Side-chain swaps in a nanobody against a Burkholderiales helix-turn-helix transcriptional regulator

A lone phenylalanine stands out among the residues of the site examined here, a mostly helical surface on a helix-turn-helix transcriptional regulator from Burkholderiales. All structures and binding effects described are computed predictions, and none has been measured.

Target sequence, which may be one domain of the protein: MLREERKKLRNEPPKNLTAHEYAIAIEVALKREIGASRHAVKTLCKLTNASERTVQNWLAGVRGPSAVHLILLAQNFSSVRSTIMFLSGQEGQYAVGSEIIVDLLFEAIALLTQQ

Starting nanobody: QVQLQESGGGLVQAGGSLRLSCAASGNISGIIATGWYRQAPGKERELVASIRSDGSTNYADSVKGRFTISRDNAKNTVYLQMNSLKPEDTAVYYCAARAFEYDSSTDKFTPNSEYWGQGTQVTVSS

The phenylalanine is the target's Phe86. The site also includes the helical stretch from His20 to Arg32 and a proline-containing loop just before it. Numbering runs sequentially along each chain and follows no antibody scheme. Each mutant is made from, and compared with, the parent sequence, meaning the best design so far. The starting nanobody cannot be placed on the target with confidence.

Mutant 1. The swap Ile32→Leu changes a residue in the nanobody's CDR1 that has no assignable contacts, since the parent is not reliably docked. It is predicted to be harmful and is dropped. The mutant is not reliably docked either, so contacts offer no explanation.

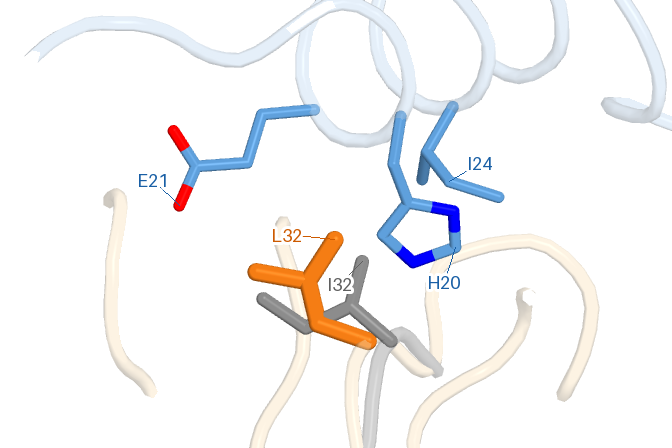
Ile32→Leu near target His20, Glu21 and Ile24, with the old binder laid onto the new pose and, as in all close-ups, the old side chain gray, the new one orange and target residues blue. In every panel, a dashed line is a polar contact in that particular model; some don't hold up in repeat predictions, and the text doesn't count them.

Mutant 2. Glu114→Asp shortens an acidic side chain in CDR3, again with no known contacts beforehand. The swap is predicted to be helpful, and this mutant becomes the parent sequence. Asp114 makes no consistent contact with the target, so any benefit may be indirect, perhaps through the shape of the loop.

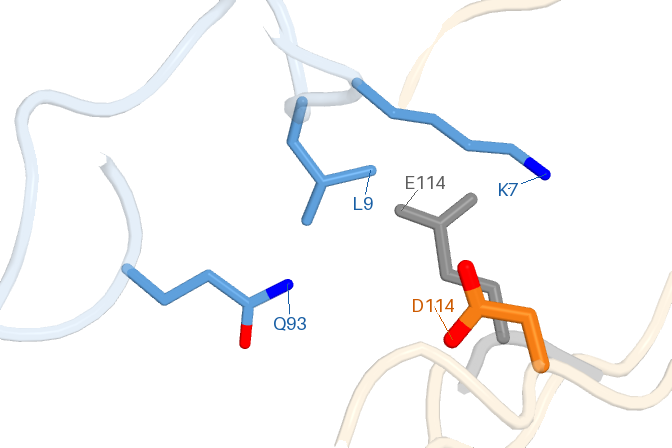
Glu114→Asp with target Lys7, Leu9 and Gln93.

Mutant 3. Pro111→Gly replaces a CDR3 proline that grazes the target's Phe86 and Gln93. This change is predicted to be helpful and is carried forward. Gly111 still only grazes Phe86, but the nanobody's Phe109 gains packing against target Ser82. Proline restricts the backbone, and removing it may let the neighboring part of CDR3 settle against the helix.

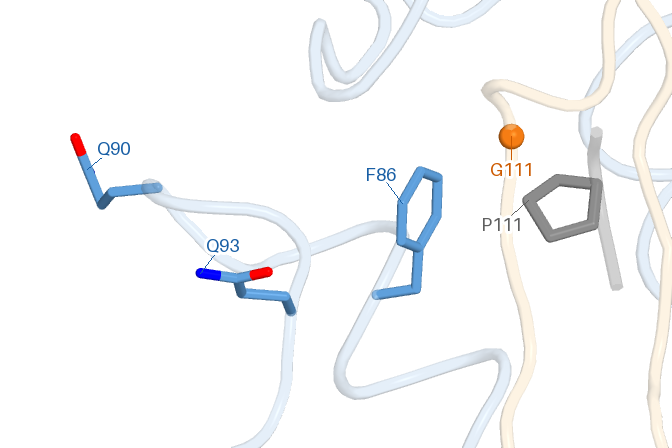
Pro111→Gly with target Phe86, Gln90 and Gln93.

Mutant 4. Arg98→Lys and Phe109→Leu are made together in CDR3. Arg98 rests on target Leu9, while Phe109 lies across Ala25, Val28, Ser82, Thr83 and Phe86. The pair is predicted to be harmful and is not kept. The nanobody shifts, Lys98 only brushes Glu12, and Leu109 keeps the old contacts except Ser82. Its Phe100 gains target Phe86, but its Asp107 loses a hydrogen bond to Ser82. Leucine may fill this broad patch less well than an aromatic ring, although this mutant cannot separate the two swaps.

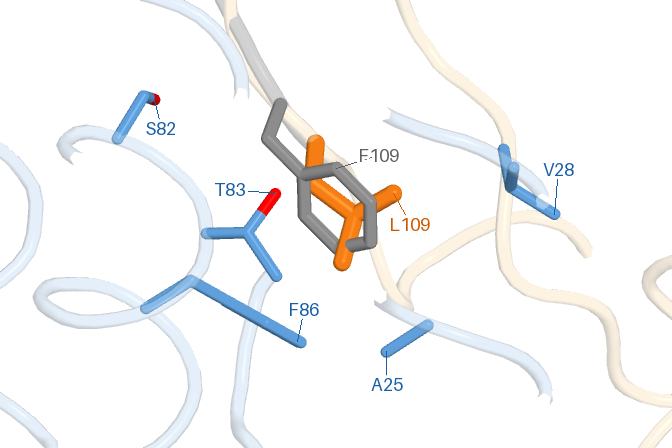
Phe109→Leu with target Ala25, Val28, Ser82, Thr83 and Phe86.

Mutant 5. Asp107→Ser is paired with Phe109→Leu. In the parent, Asp107 hydrogen-bonds to the target's Ser78 and Ser82, with a further backbone bond to Ser82, and Phe109 covers the adjoining patch. The mutant is predicted to be harmful, so the parent stands. In a shifted pose, Ser107 merely skims Arg32, and Leu109 packs on Phe86 and Leu87 instead of spanning both helices. Losing the serine bonds and the ring together probably loosens this part of CDR3.

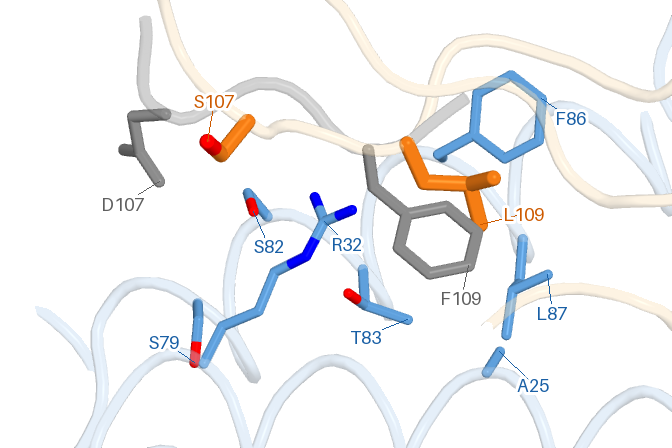
Phe109→Leu and Asp107→Ser with target Ala25, Arg32, Ser82, Thr83, Phe86 and Leu87.

Mutant 6. Phe100→Trp and Asp114→Tyr enlarge two CDR3 residues. Phe100 sits against target Glu21, Ile24 and Ala25, and Asp114 now rests on Leu9. Together the swaps are predicted to be harmful, and both are discarded. Trp100 adds Leu17, Phe86 and Leu87 and hydrogen-bonds to the Glu21 backbone, while Tyr114 grazes Lys7. However, the pose moves, breaking the bonds from nanobody Arg52 to the Asn16 backbone and from Asp107 to Ser82. The extra packing seems to come at the expense of polar contacts on either side.

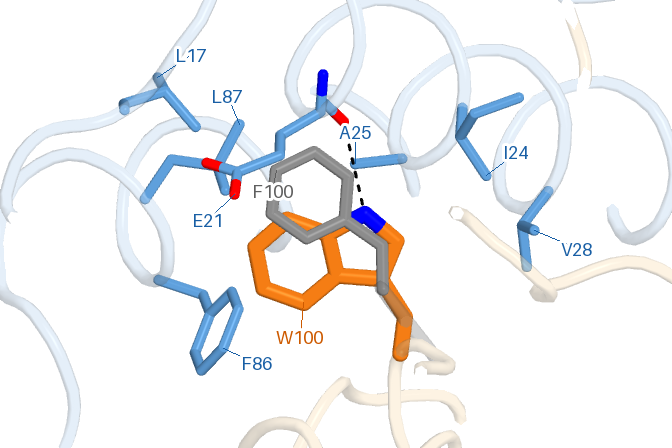
Phe100→Trp with target Leu17, Glu21, Ile24, Ala25, Phe86 and Leu87.

Mutant 7. Arg52→Met in CDR2 accompanies Asp114→Ala. Arg52 forms a salt bridge with target Glu21 and a hydrogen bond to the Asn16 backbone, and Asp114 touches Leu9. The combination is predicted to be very harmful and is rejected. No dependable pose remains. Methionine can make neither of the arginine's polar interactions, which is a plausible cause, though Ala114 may contribute.

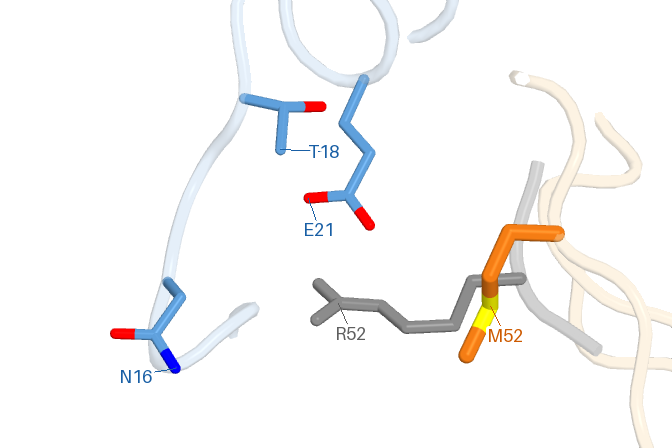
Arg52→Met with target Asn16, Thr18 and Glu21.

Mutant 8. Arg98→Lys is now made alone, at the position that rests on target Leu9. It is predicted to be harmless, with no gain, and the parent sequence is retained. Lys98 has no lasting target contact, so the Leu9 contact appears dispensable. This points to Phe109→Leu as the likelier source of the loss in mutant 4.

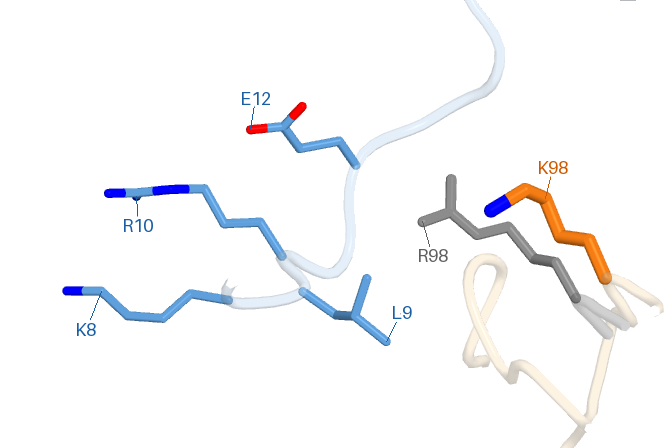
Arg98→Lys with target Lys8, Leu9, Arg10 and Glu12.

Mutant 9. Ile31→Phe enlarges a CDR1 residue that only just reaches target Ile24. The prediction is that the swap is harmless but no better, and it is not adopted. Phe31 touches Ile24 just as lightly, while the nanobody's Phe100 picks up Phe86 and Leu87. Position 31 probably lies at the rim, where there is room for a ring but little for it to do.

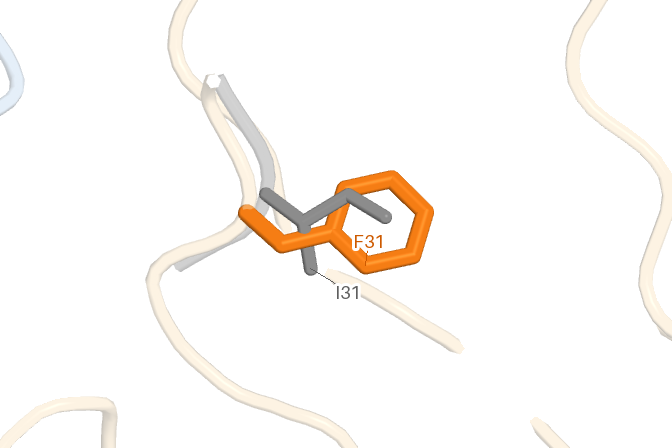
Ile31→Phe, with no target residue close enough to be drawn.

Mutant 10. Arg52→His and Asp54→Asn both fall in CDR2, where Arg52 holds target Glu21 and the Asn16 backbone, and Asp54 leans on His20. These swaps are predicted to be harmful and are left behind. Asn54 keeps the His20 contact. His52 packs on and hydrogen-bonds to Glu21, but the salt bridge and the Asn16 bond are gone, and nanobody Ile32 loses its packing on Glu21. Shorter and mostly uncharged, histidine is probably only a partial substitute for arginine, though its effect is not isolated.

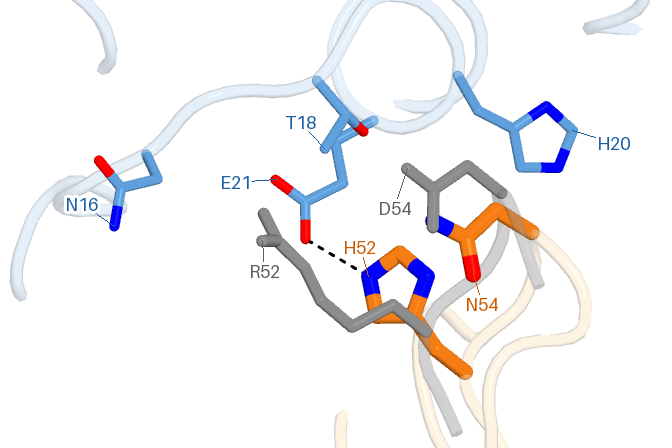
Arg52→His and Asp54→Asn with target Asn16, Thr18, His20 and Glu21.

Mutant 11. Gly111→Val and Asn112→Tyr alter adjacent CDR3 residues, the first grazing target Phe86 and the second packed on Arg10. The result is predicted to be very harmful, and the parent is unchanged. Val111 lightly touches Leu9, Asn11 and Phe86, while Tyr112 lies on Pro14 and Phe86 instead of Arg10. In the altered pose, nanobody Phe100 gains Phe86 and Leu87 and Phe109 gains Glu91, but Asp107 loses all its bonds to Ser78 and Ser82. One or both swaps seem to pull CDR3 out of register with those serines.

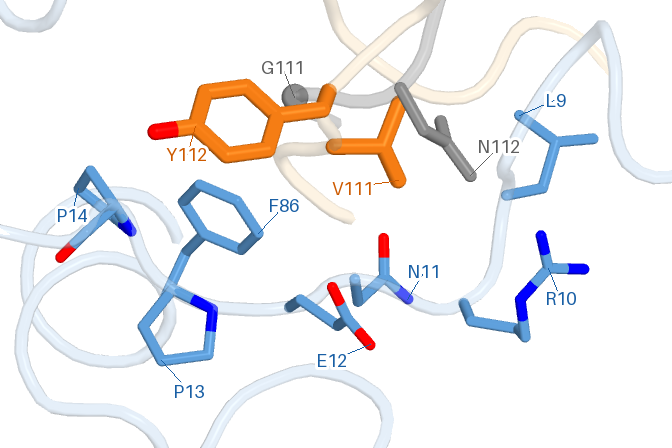
Asn112→Tyr and Gly111→Val with target Leu9, Arg10, Asn11, Pro14 and Phe86.

Mutant 12. Asp114→Tyr, on its own, replaces the aspartate that rests on target Leu9. This swap is predicted to be harmless, and since it brings no gain it is not kept. The pose shifts and Tyr114 finds no stable partner. The position appears tolerant, which suggests that Phe100→Trp is the main liability in mutant 6.

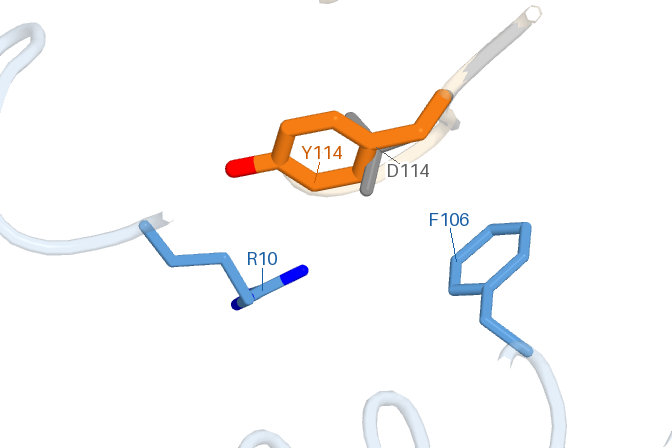
Asp114→Tyr with target Arg10 and Phe106, the old binder being laid onto the new pose.

Mutant 13. Arg52→Leu and Ser53→Trp change CDR2, where Arg52 engages target Glu21 and Asn16, and Ser53 brushes His20, Glu21 and Ile24. The mutant is predicted to be very harmful and is discarded. The nanobody can no longer be placed reliably. As in mutant 7, a nonpolar residue at 52 cannot pair with Glu21, and the tryptophan may also crowd the helix.

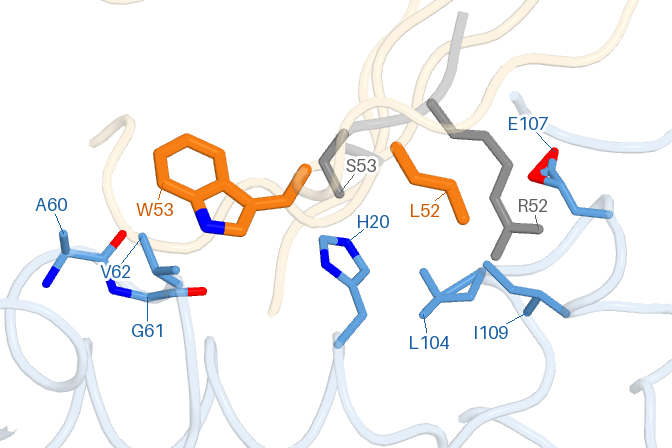
Ser53→Trp and Arg52→Leu with target His20, Ala60, Val62, Leu104 and Glu107.

Mutant 14. Ile32→Thr in CDR1 is combined with Asp54→Lys in CDR2. Ile32 packs against target Glu21 and Ile24, and Asp54 against His20. This pair is predicted to be very harmful, and neither swap is kept. The docking becomes uncertain, leaving no new contacts to interpret. Threonine offers Ile24 less nonpolar surface, and lysine reverses the charge beside His20, so either could be responsible.

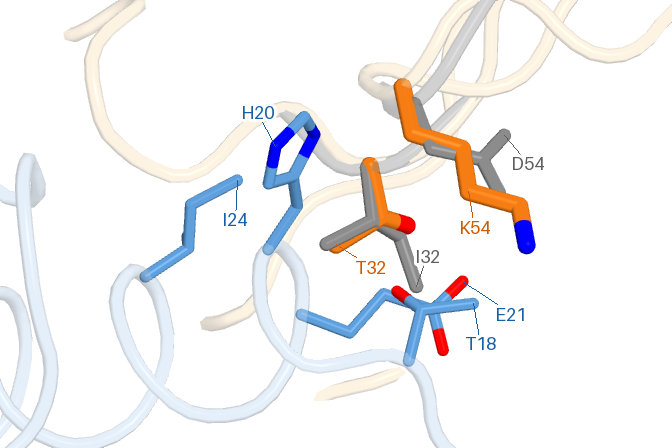
Ile32→Thr and Asp54→Lys with target Thr18, His20, Glu21 and Ile24, the mutant being laid onto the earlier design's pose.

Mutant 15. Asp107→Gln and Phe109→Leu replace the CDR3 residues that bond to the target's Ser78 and Ser82 and cover the patch from Ala25 to Phe86. The swaps are predicted to be harmful, and the parent stays. With the pose shifted, Gln107 only grazes Ser82, and Leu109 retains just Thr83 and Phe86. New contacts from nanobody Phe100 to Phe86 and from Ser104 to Arg32, the latter a hydrogen bond, do not compensate. Glutamine, like serine, fails to reproduce the aspartate's bonds, although both are tested only alongside Leu109.

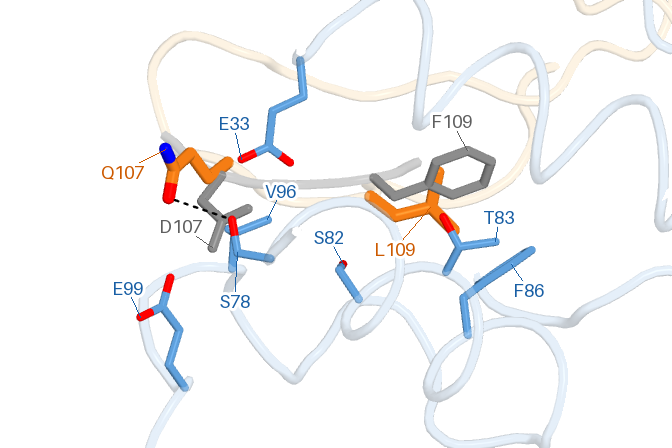
Phe109→Leu and Asp107→Gln with target Glu33, Ser78, Ser82, Thr83 and Phe86.

Mutant 16. Asn112→Thr changes only the CDR3 residue that packs on target Arg10. It is predicted to be harmful and is dropped. Thr112 lies on Pro14 instead, and the pose moves. Nanobody Phe100 gains Phe86 and Leu87, but Arg52 loses its Asn16 bond, and Asp107 loses a bond to Ser82 and approaches the like-charged Glu33. Tyr112 also trades Arg10 for Pro14, so asparagine may help hold the loop in register.

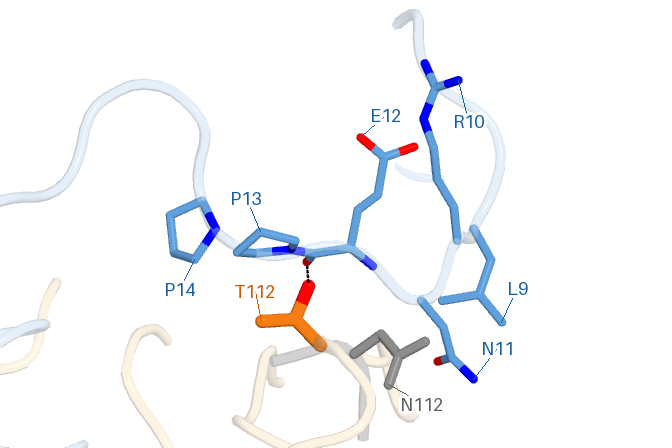
Asn112→Thr with target Arg10, Asn11, Glu12, Pro13 and Pro14.

Mutant 17. Ala99→Val and Gly111→Leu add nonpolar bulk to CDR3. Ala99 has no regular target contact, and Gly111 only grazes Phe86. The pair is predicted to be helpful and becomes the new parent sequence. Val99 remains out of contact, whereas Leu111 packs between target Pro14 and Phe86. The pose adjusts, bringing nanobody Ile32 onto Pro14 and Phe100 onto Leu87. Leucine plausibly fills a nonpolar gap, but Val99 could help by shaping the loop, and the credit cannot be divided.

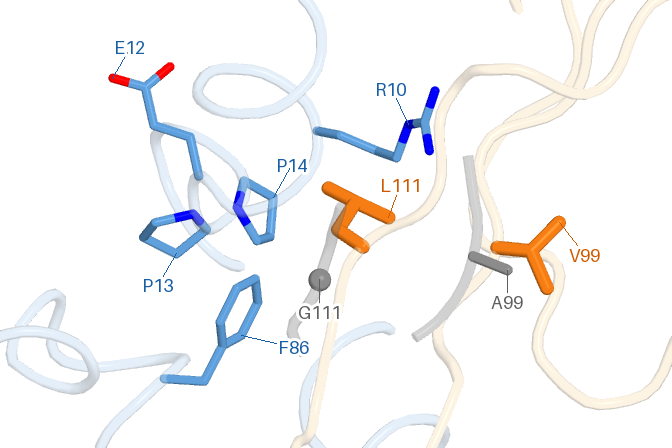
Gly111→Leu and Ala99→Val with target Arg10, Glu12, Pro13, Pro14 and Phe86.

Mutant 18. Gly30→Trp replaces a CDR1 glycine that skims target Ile24 and Val28. The swap is predicted to be very harmful and is not kept. No trustworthy pose is found. There may be no room for an indole against the helix, or CDR1 may need a backbone shape that glycine allows.

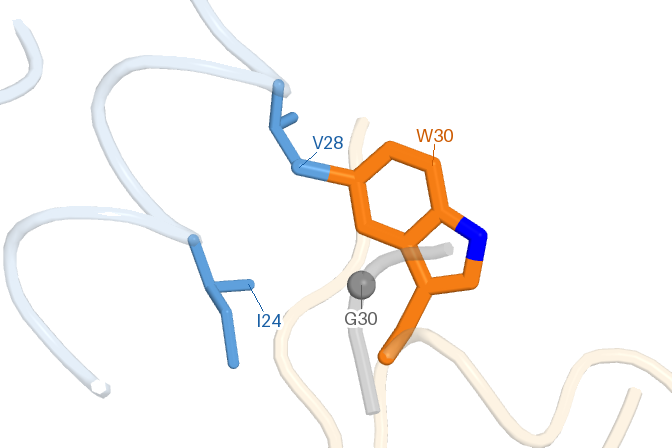
Gly30→Trp with target Ile24 and Val28.

The best design overall is mutant 17, which differs from the start by Ala99→Val, Pro111→Leu and Glu114→Asp. It is predicted to bind far better than the starting nanobody, although its modelled interface is only moderately confident.

Final nanobody: QVQLQESGGGLVQAGGSLRLSCAASGNISGIIATGWYRQAPGKERELVASIRSDGSTNYADSVKGRFTISRDNAKNTVYLQMNSLKPEDTAVYYCAARVFEYDSSTDKFTLNSDYWGQGTQVTVSS

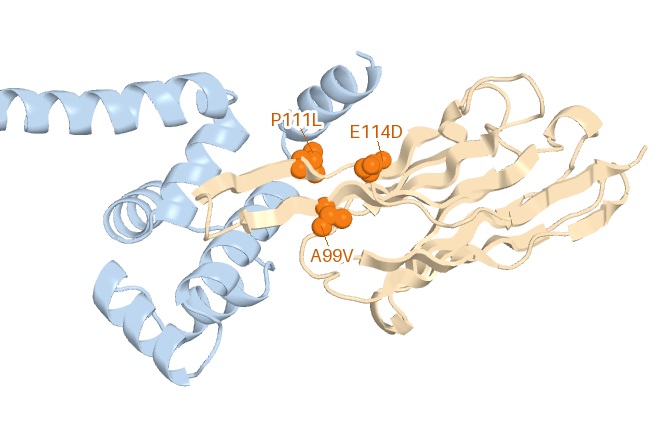
The whole final complex, with the target pale blue, the nanobody pale orange and the side chains that differ from the start shown as orange spheres.

For this target, the predictions favor a nonpolar center held by polar contacts on both sides. In the center, the nanobody's Phe109 spans target Ala25, Val28, Ser82, Thr83 and Phe86, and Phe100 covers Pro14, Glu21, Ile24, Ala25 and Leu87. Phenylalanine is the preferred residue at both positions. Aliphatic side chains complete the patch, with Leu111 on Pro14 and Phe86 and Ile32 on Pro14, Glu21 and Ile24.

On one side, a long, positive side chain is favored at 52, where arginine pairs with target Glu21 and bonds to the Lys15 and Asn16 backbone, while the small Ser53 hydrogen-bonds to His20. On the other, Asp107 hydrogen-bonds to Ser82, and Tyr102 rests on Arg32 and Ser79. Target Arg10 receives packing from Asn112 and a salt bridge from Asp114, although position 114, like 31 and 98, tolerates a swap in an earlier parent.

The predictions argue against tryptophan at 30, proline at 111 and threonine at 112. On the weaker evidence of paired swaps, they also disfavor replacing Arg52 or Asp107, shrinking Phe109 or enlarging Phe100. Added nonpolar contact is not enough by itself, since every mutant that gains packing while losing a bond between Asp107 and Ser82 is predicted to bind worse.